The target is a TfoX/Sxy family transcriptional regulator of competence genes from Microbacteriaceae: MSTSPGTVQFIEDQLGTLAIRTAAMFGEYGIYCDEKIVGLICDDTLFIKPSDAAAELFARTEPAPPYPGAKLYRRVPGEALEDREWLQEAVQATADALPTPPPKKPRTPRGAA

The starting binder is a nanobody: QVQLQESGGGLVQAGGSLRLSCTASGRTDDLIAMGWFRQAPGKEREFVATVFRSAGGEDYADSVKGRFTISRDNAKNTVYLQMNSLKPEDTAVYYCAALVEDEDDDDEFYDYWGQGTQVTVSS

The two are predicted to dock like this:
Amino acid sequence: MSTSPGTVQFIEDQLGTLAIRTAAMFGEYGIYCDEKIVGLICDDTLFIKPSDAAAELFARTEPAPPYPGAKLYRRVPGEALEDREWLQEAVQATADALPTPPPKKPRTPRGAA
Amino acid sequence: QVQLQESGGGLVQAGGSLRLSCTASGRTDDLIAMGWFRQAPGKEREFVATVFRSAGGEDYADSVKGRFTISRDNAKNTVYLQMNSLKPEDTAVYYCAALVEDEDDDDEFYDYWGQGTQVTVSS
């Protein structure tokens, strides 16, 4: 399974007012808001980390693992993904519910890629 | 930290077969997937096949379905790619990759990559 760059670009565009960063990993993508990992983009599909704080917003999503054996995330259906205002609210609420990460240290470089 | 060592590349005629191997070492207890990607000259690296730790978690690019088979030996932290019915368009450097989820680091994901092994399919 893999995610196309076009899918990533669409999701980034929908979230354009937020502090969003995506990072490629293993043919899929991590998506960060306020430098916190809020979800994954796997198989052209956005999965947001679950939280109690965003639970009402997640009524439009389905529980699903983003990859085989994963914990359940909230899978965002296409109609919800196109609702820019809802999507931005869901992602920001998720980031706000996550702990502030400690100051970063340089990571060990990845192997050849 | 995960280190990956690939082997098994080489030169083969169209219609032939090769088997690639990749062994992971280091901190492998958080390893959730291993897989193969490839890069032909002048092209972007592309997904080939992956196998997840969970049973039944094999996946393939459409271009290799039915010809390539990924498998693994968990006791050896080794993944294999059996490549059959090879075509000249399969010519590329093949990279082993590993995906790790570190639950102690805010559920961060890390990927690790091998150095690559050349596969050349002549017509």
């Amino acid at each position: 399974m893999s995610t196309s760059p076009g899918t990533v670009q669409f999701i980034e565009d929908q979230l354009g007012t937020l502090a969003i960063r995506t990072a490629a990993m293993f043919g899929e993508y991590g998506i960060y808001c306020d430098e916190k990992i809020v979800g994954l983009i796997c198989d052209d599909t956005l999965f947001i980390k679950p939280s109690d704080a965003a639970a009402e917003l997640f009524a439009r999503t389905e529980p699903a693992p983003p990859y085989p054996g994963a914990k359940l995330y909230r899978r965002v259906p296409g109609e919800a993904l196109e609702d820019r205002e809802w999507l931005q609210e869901a992602v920001q609420a998720t980031a706000d519910a996550l702990p502030t990460p400690p100051p970063k240290k340089p990571r060990t470089p990845r192997g050849a890629a | 930290q995960v280190q990956l060592q690939e082997s098994g590349g080489g030169l083969v005629q169209a219609g032939g077969s090769l088997r690639l191997s990749c062994t992971a070492s280091g901190r492998t207890d958080d390893l959730i997937a291993m897989g193969w990607f490839r890069q032909a000259p002048g092209k972007e690296r592309e997904f080939v096949a992956t196998v997840f730790r969970s049973a039944g978690g094999e996946d393939y690019a459409d271009s290799v379905k039915g010809r390539f088979t990924i498998s693994r030996d968990n006791a050896k932290n080794t993944v294999y790619l059996q490549m059959n019915s090879l075509k000249p368009e399969d010519t590329a450097v093949y990279y082993c990759a590993a995906l790790v989820e570190d639950e102690d680091d805010d559920d961060e994901f890390y990927d690790y990559w091998g150095q690559g092994t050349q596969v050349t399919v002549s017509s």

The site centres on target F26, a loop residue surrounded by binder A33, F37, T50, A97 and L99. Nearby, binder F109 in CDR3 rests against target M25, L40 and Y67, while CDR2 meets target M1, Y67 and P68. Numbering is sequential along each chain, with no antibody scheme applied.

All structures and binding changes here are computational predictions, not measurements. Each design is compared with its parent, the best design so far.

T50→N + D59→G + D111→Q is expected to reduce affinity greatly. Binder N50 gains a hydrogen bond to the target F26 backbone, but G59 loses the one to target M1. Binder Q111 bonds to the backbone of target A24 instead of F26 and gives up the salt bridge to target R110. These losses may outweigh the gains, though no single mutation can be blamed.

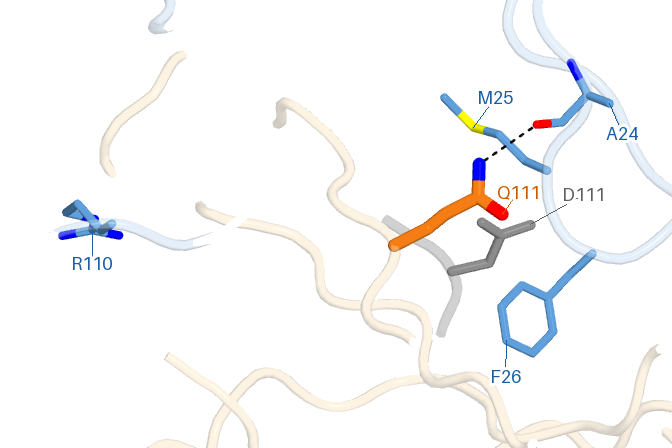
D111→Q beside target A24, M25, F26 and R110, with the old side chain gray, the new one orange and target residues blue. Each close-up shows one of several predicted models, with close polar atoms joined by dashes; the text counts only contacts that most of the models share.

G57→V leaves computed binding about the same. Valine lets this CDR2 position rest against target P68, which glycine only grazes, while binder F52 loses contact with target M1. The two effects may cancel, and the parent is kept.

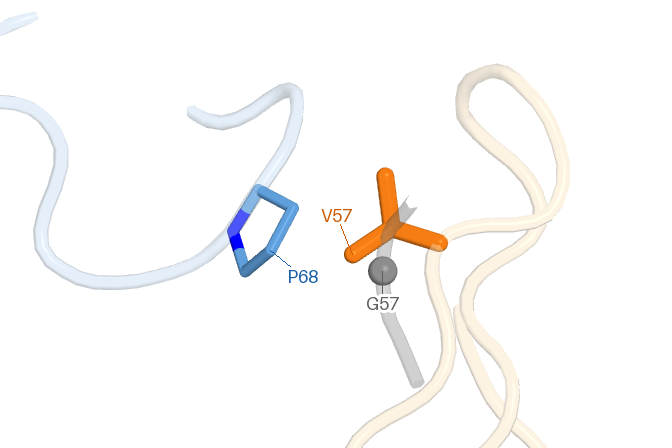
G57→V beside target P68.

D104→V also makes little difference to predicted affinity and is not kept. Neither side chain at this CDR3 position engages the target steadily, which may be why removing the charge costs so little.

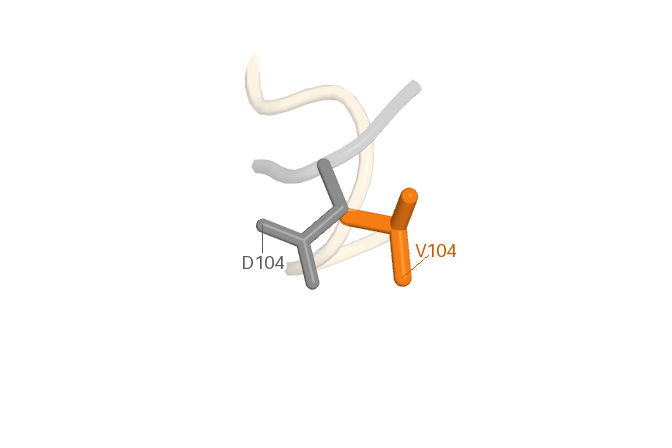
D104→V, with no target residue close enough to draw.

With Y110→R, computed binding goes down sharply. Neither residue at this CDR3 position holds a steady target contact, and binder D107 even gains a salt bridge to target K49. The contacts do not explain the drop.

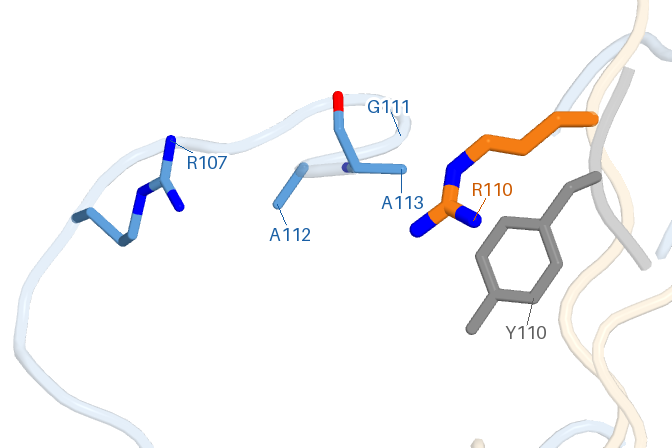
Binder Y110→R with target R107, G111, A112 and A113.

F109→P gives a far poorer predicted binder, with no reliable placement on the target. Proline removes the ring that lies against target M25, L40 and Y67, and its constrained backbone may also distort CDR3.

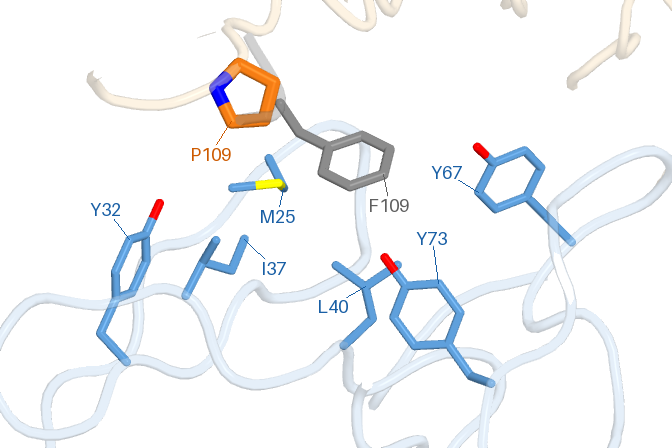
F109→P laid onto the parent's pose, with target M25, Y32, I37, L40, Y67 and Y73.

F52→Y + E58→T + D105→R is expected to enhance affinity, and it becomes the parent. Where binder D105 has no steady partner, R105 lies along target P101, P102 and K104 and hydrogen-bonds to the P102 backbone. Salt bridges also appear from binder D104 to target K105 and from binder D107 to target K49, although binder E101 loses its hydrogen bond to target Y67.

In CDR2, Y52 keeps target Y67 and P68 but releases M1, and position 58 stays out of steady contact. Arginine's long, hydrogen-donating side chain plausibly suits the proline-rich loop, but its contribution is not isolated.

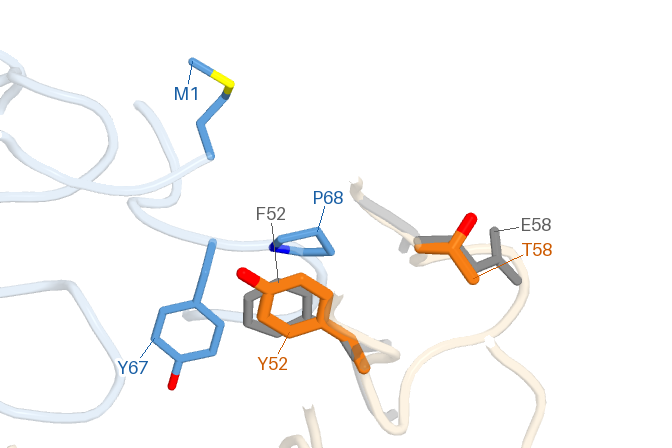
F52→Y + E58→T with target M1, Y67 and P68.

I32→V + F109→K is expected to hurt binding severely. Binder V32 in CDR1 still meets target Y67, and K109 still reaches target M25, L40 and Y67. With the partners unchanged, a likely cost is placing a charge on a hydrophobic patch, though the smaller valine may contribute.

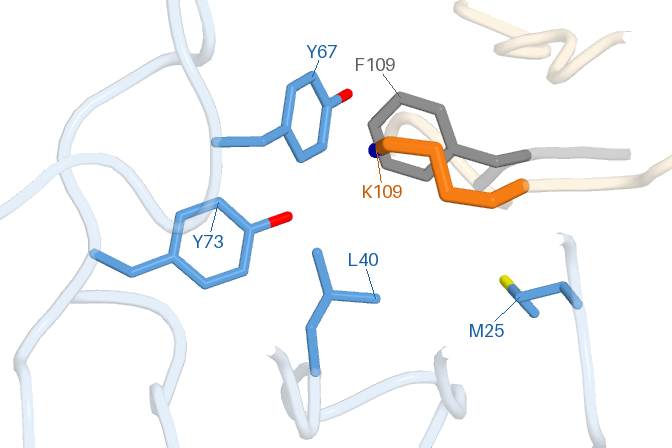
F109→K among target M25, L40, Y67 and Y73.

T50→P + L99→V + Y110→S makes a much poorer predicted binder, and its position on the target is uncertain. In the parent, binder T50 and L99 flank target F26, and binder Y110 now leans on target R107. Shorter side chains and a proline in CDR2 could disturb both regions.

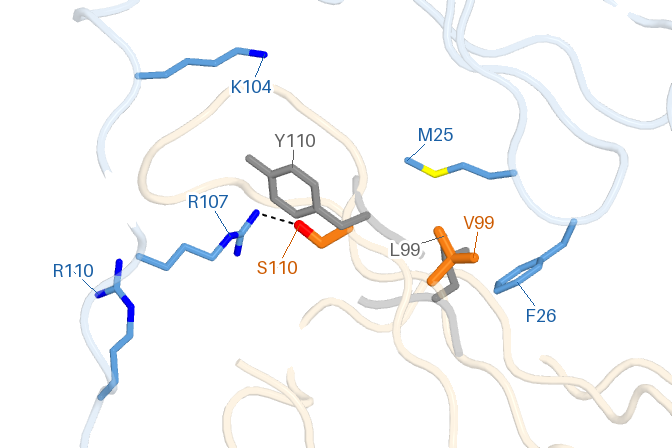
L99→V + Y110→S with target M25, F26, K104, R107 and R110.

For Y52→F + A98→W, computed binding goes down. Binder F52 regains target M1, while W98 in CDR3 only brushes target F26, as alanine does. The missing hydroxyl or the tryptophan's bulk could be responsible, and the contacts do not say which.

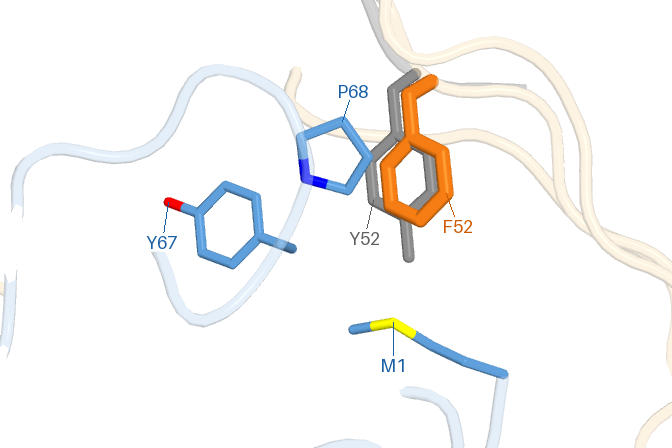
Y52→F beside target M1, Y67 and P68.

D106→G + F109→L + Y110→E is expected to reduce affinity. Binder G106 makes a backbone hydrogen bond to target K49, and E110 forms a salt bridge with target R107. However, binder L109 keeps target M25 and L40 without reaching Y67. Binder F47 also loses target M1 and S2, and binder R105 loses target P101. The new polar bonds apparently cannot repay the lost packing.

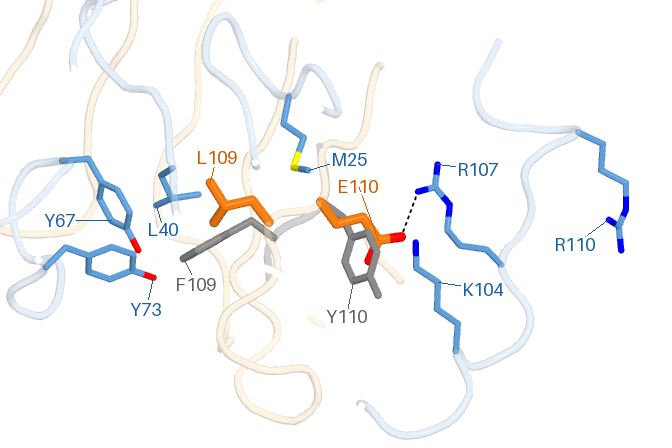
F109→L + Y110→E with target M25, L40, Y67, Y73, K104, R107 and R110.

I32→M + Y52→L sends computed binding far down and yields no dependable complex. Both parent residues touch target Y67, and binder Y52 also covers target P68. The replacements are hydrophobic, so shape or aromatic character may matter along this loop.

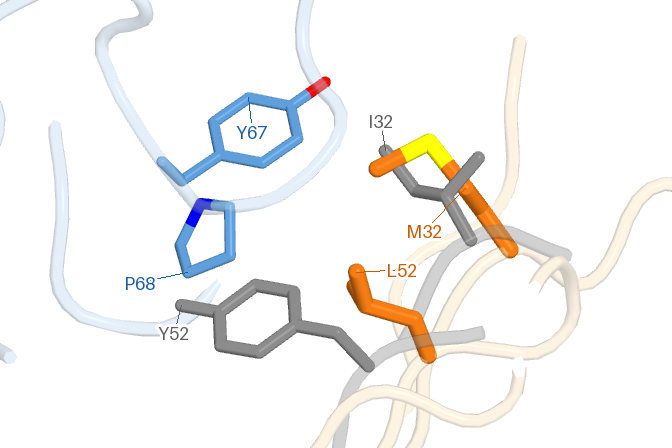
I32→M + Y52→L beside target Y67 and P68.

D59→F is a far poorer predicted binder. The new CDR2 ring touches target M1 and P68 but cannot make aspartate's hydrogen bond to the M1 backbone. The nanobody shifts, separating binder D104 from target K105 and costing binder R105 its contact with target P101 and its bond to P102. The penalty may therefore arise partly in CDR3.

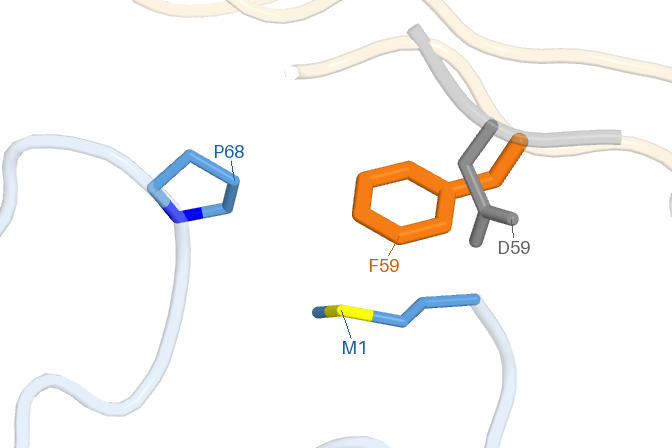
D59→F beside target M1 and P68.

Y112→D is expected to help, and it is carried forward. Tyrosine at this CDR3 position hydrogen-bonds to target R107, whereas aspartate hardly reaches it. Direct contacts do not explain the gain, but longer-range attraction to the target's lysine- and arginine-rich tail might.

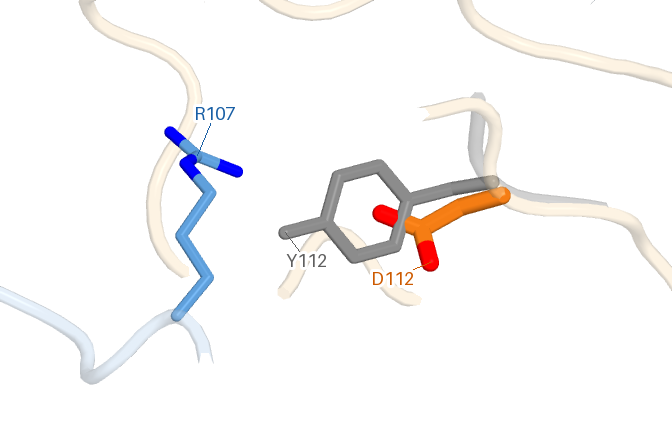
Y112→D beside target R107.

With R27→D + D59→F, computed binding goes up, giving a new parent. Binder F59 again exchanges a hydrogen bond for a ring against target M1 and P68, but this time the CDR3 contacts survive. Binder Y52 gains target F26, binder S54 meets target P68, and the binder D111 backbone bonds to target R107.

Position 27 in CDR1 has no steady partner before or after. The contrast with D59→F alone could reflect R27→D, the inherited D112, or both, perhaps because added negative charge suits the basic tail.

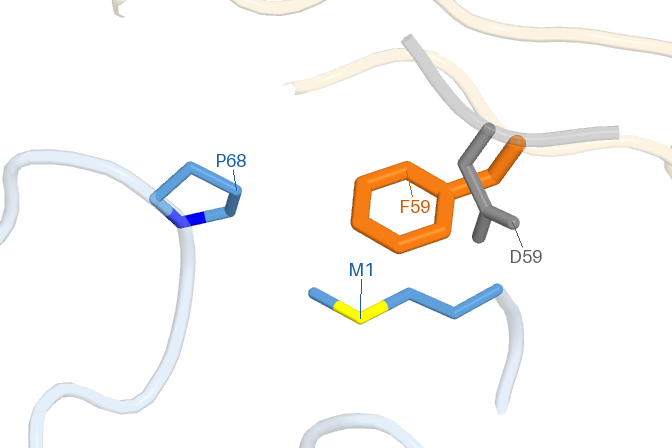
D59→F with target M1 and P68.

D107→T + F109→S is expected to reduce affinity steeply, and no trustworthy pose emerges. Threonine removes the charge that pairs with target K49 and K71, while serine is small and polar for the patch of target M25, L40 and Y67. Either loss could unseat CDR3.

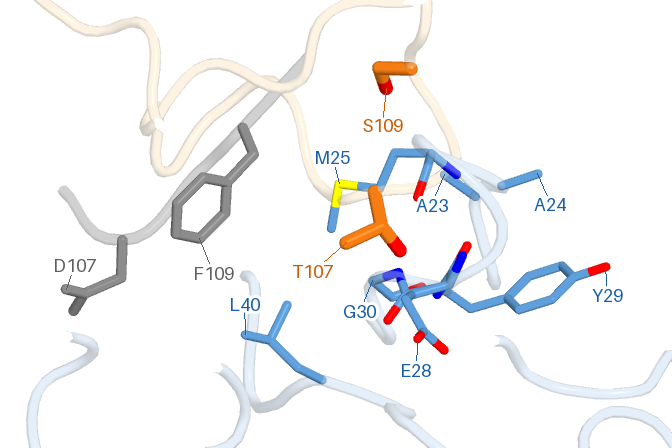
D107→T + F109→S laid onto the parent's pose, with target A23, A24, M25, E28, Y29, G30 and L40.

F59→I + D111→Y is expected to hurt greatly, leaving the binding geometry unresolved. Isoleucine replaces the ring against target M1 and P68. Tyrosine may be too large where binder D111 fits against target M25 and bonds to the F26 backbone. The parent stands.

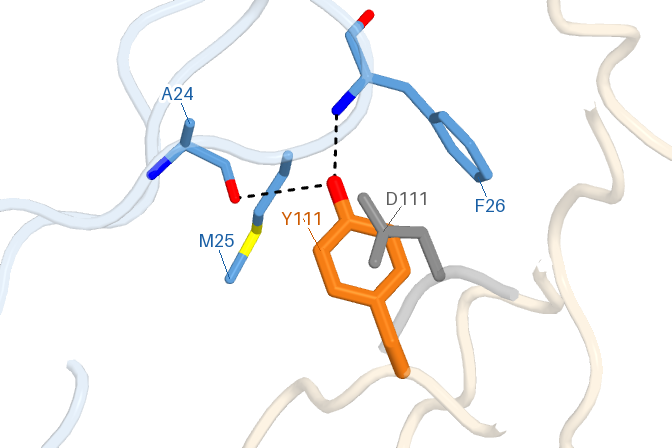
D111→Y beside target A24, M25 and F26.

The best design overall, a far better predicted binder than the start, carries R27→D + F52→Y + E58→T + D59→F + D105→R + Y112→D: QVQLQESGGGLVQAGGSLRLSCTASGDTDDLIAMGWFRQAPGKEREFVATVYRSAGGTFYADSVKGRFTISRDNAKNTVYLQMNSLKPEDTAVYYCAALVEDEDRDDEFYDDWGQGTQVTVSS

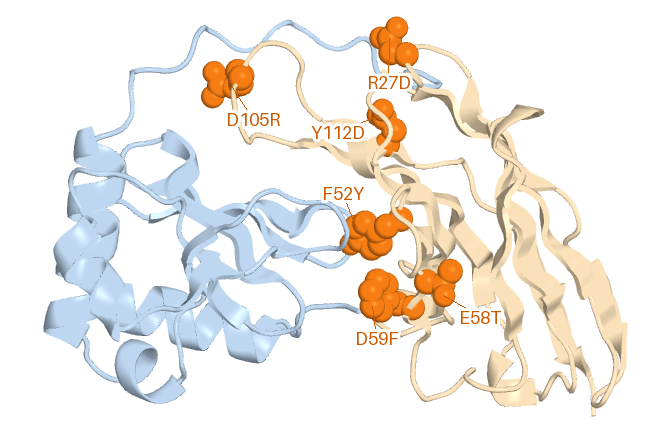
The final complex, with the target pale blue, the binder pale orange and side chains that differ from the start as orange spheres.

Against this target, the predictions favor a closely fitted, largely hydrophobic centre. Binder A33, F37, T50, A97 and L99 enclose target F26, and binder F109 spans target M25, L40 and Y67. Binder I32 and an aromatic Y52 cover the target's Y67–P68 loop, while a compact D111 bonds to the target F26 backbone. Binder F59 is favored only in the design that also has D27 and D112.

Around that centre, the predictions favor mostly acidic side chains. In the final complex, binder D107 pairs with target K49 and K71, binder D104 with target K105, and binder D112 with target R107. Binder R105 is the exception, reaching along the target's proline-rich loop. The changes to avoid are prolines at binder positions 50 and 109 and replacements of F109, Y110 or D111. Every design containing one is a poorer predicted binder, although only F109→P and Y110→R are tested alone.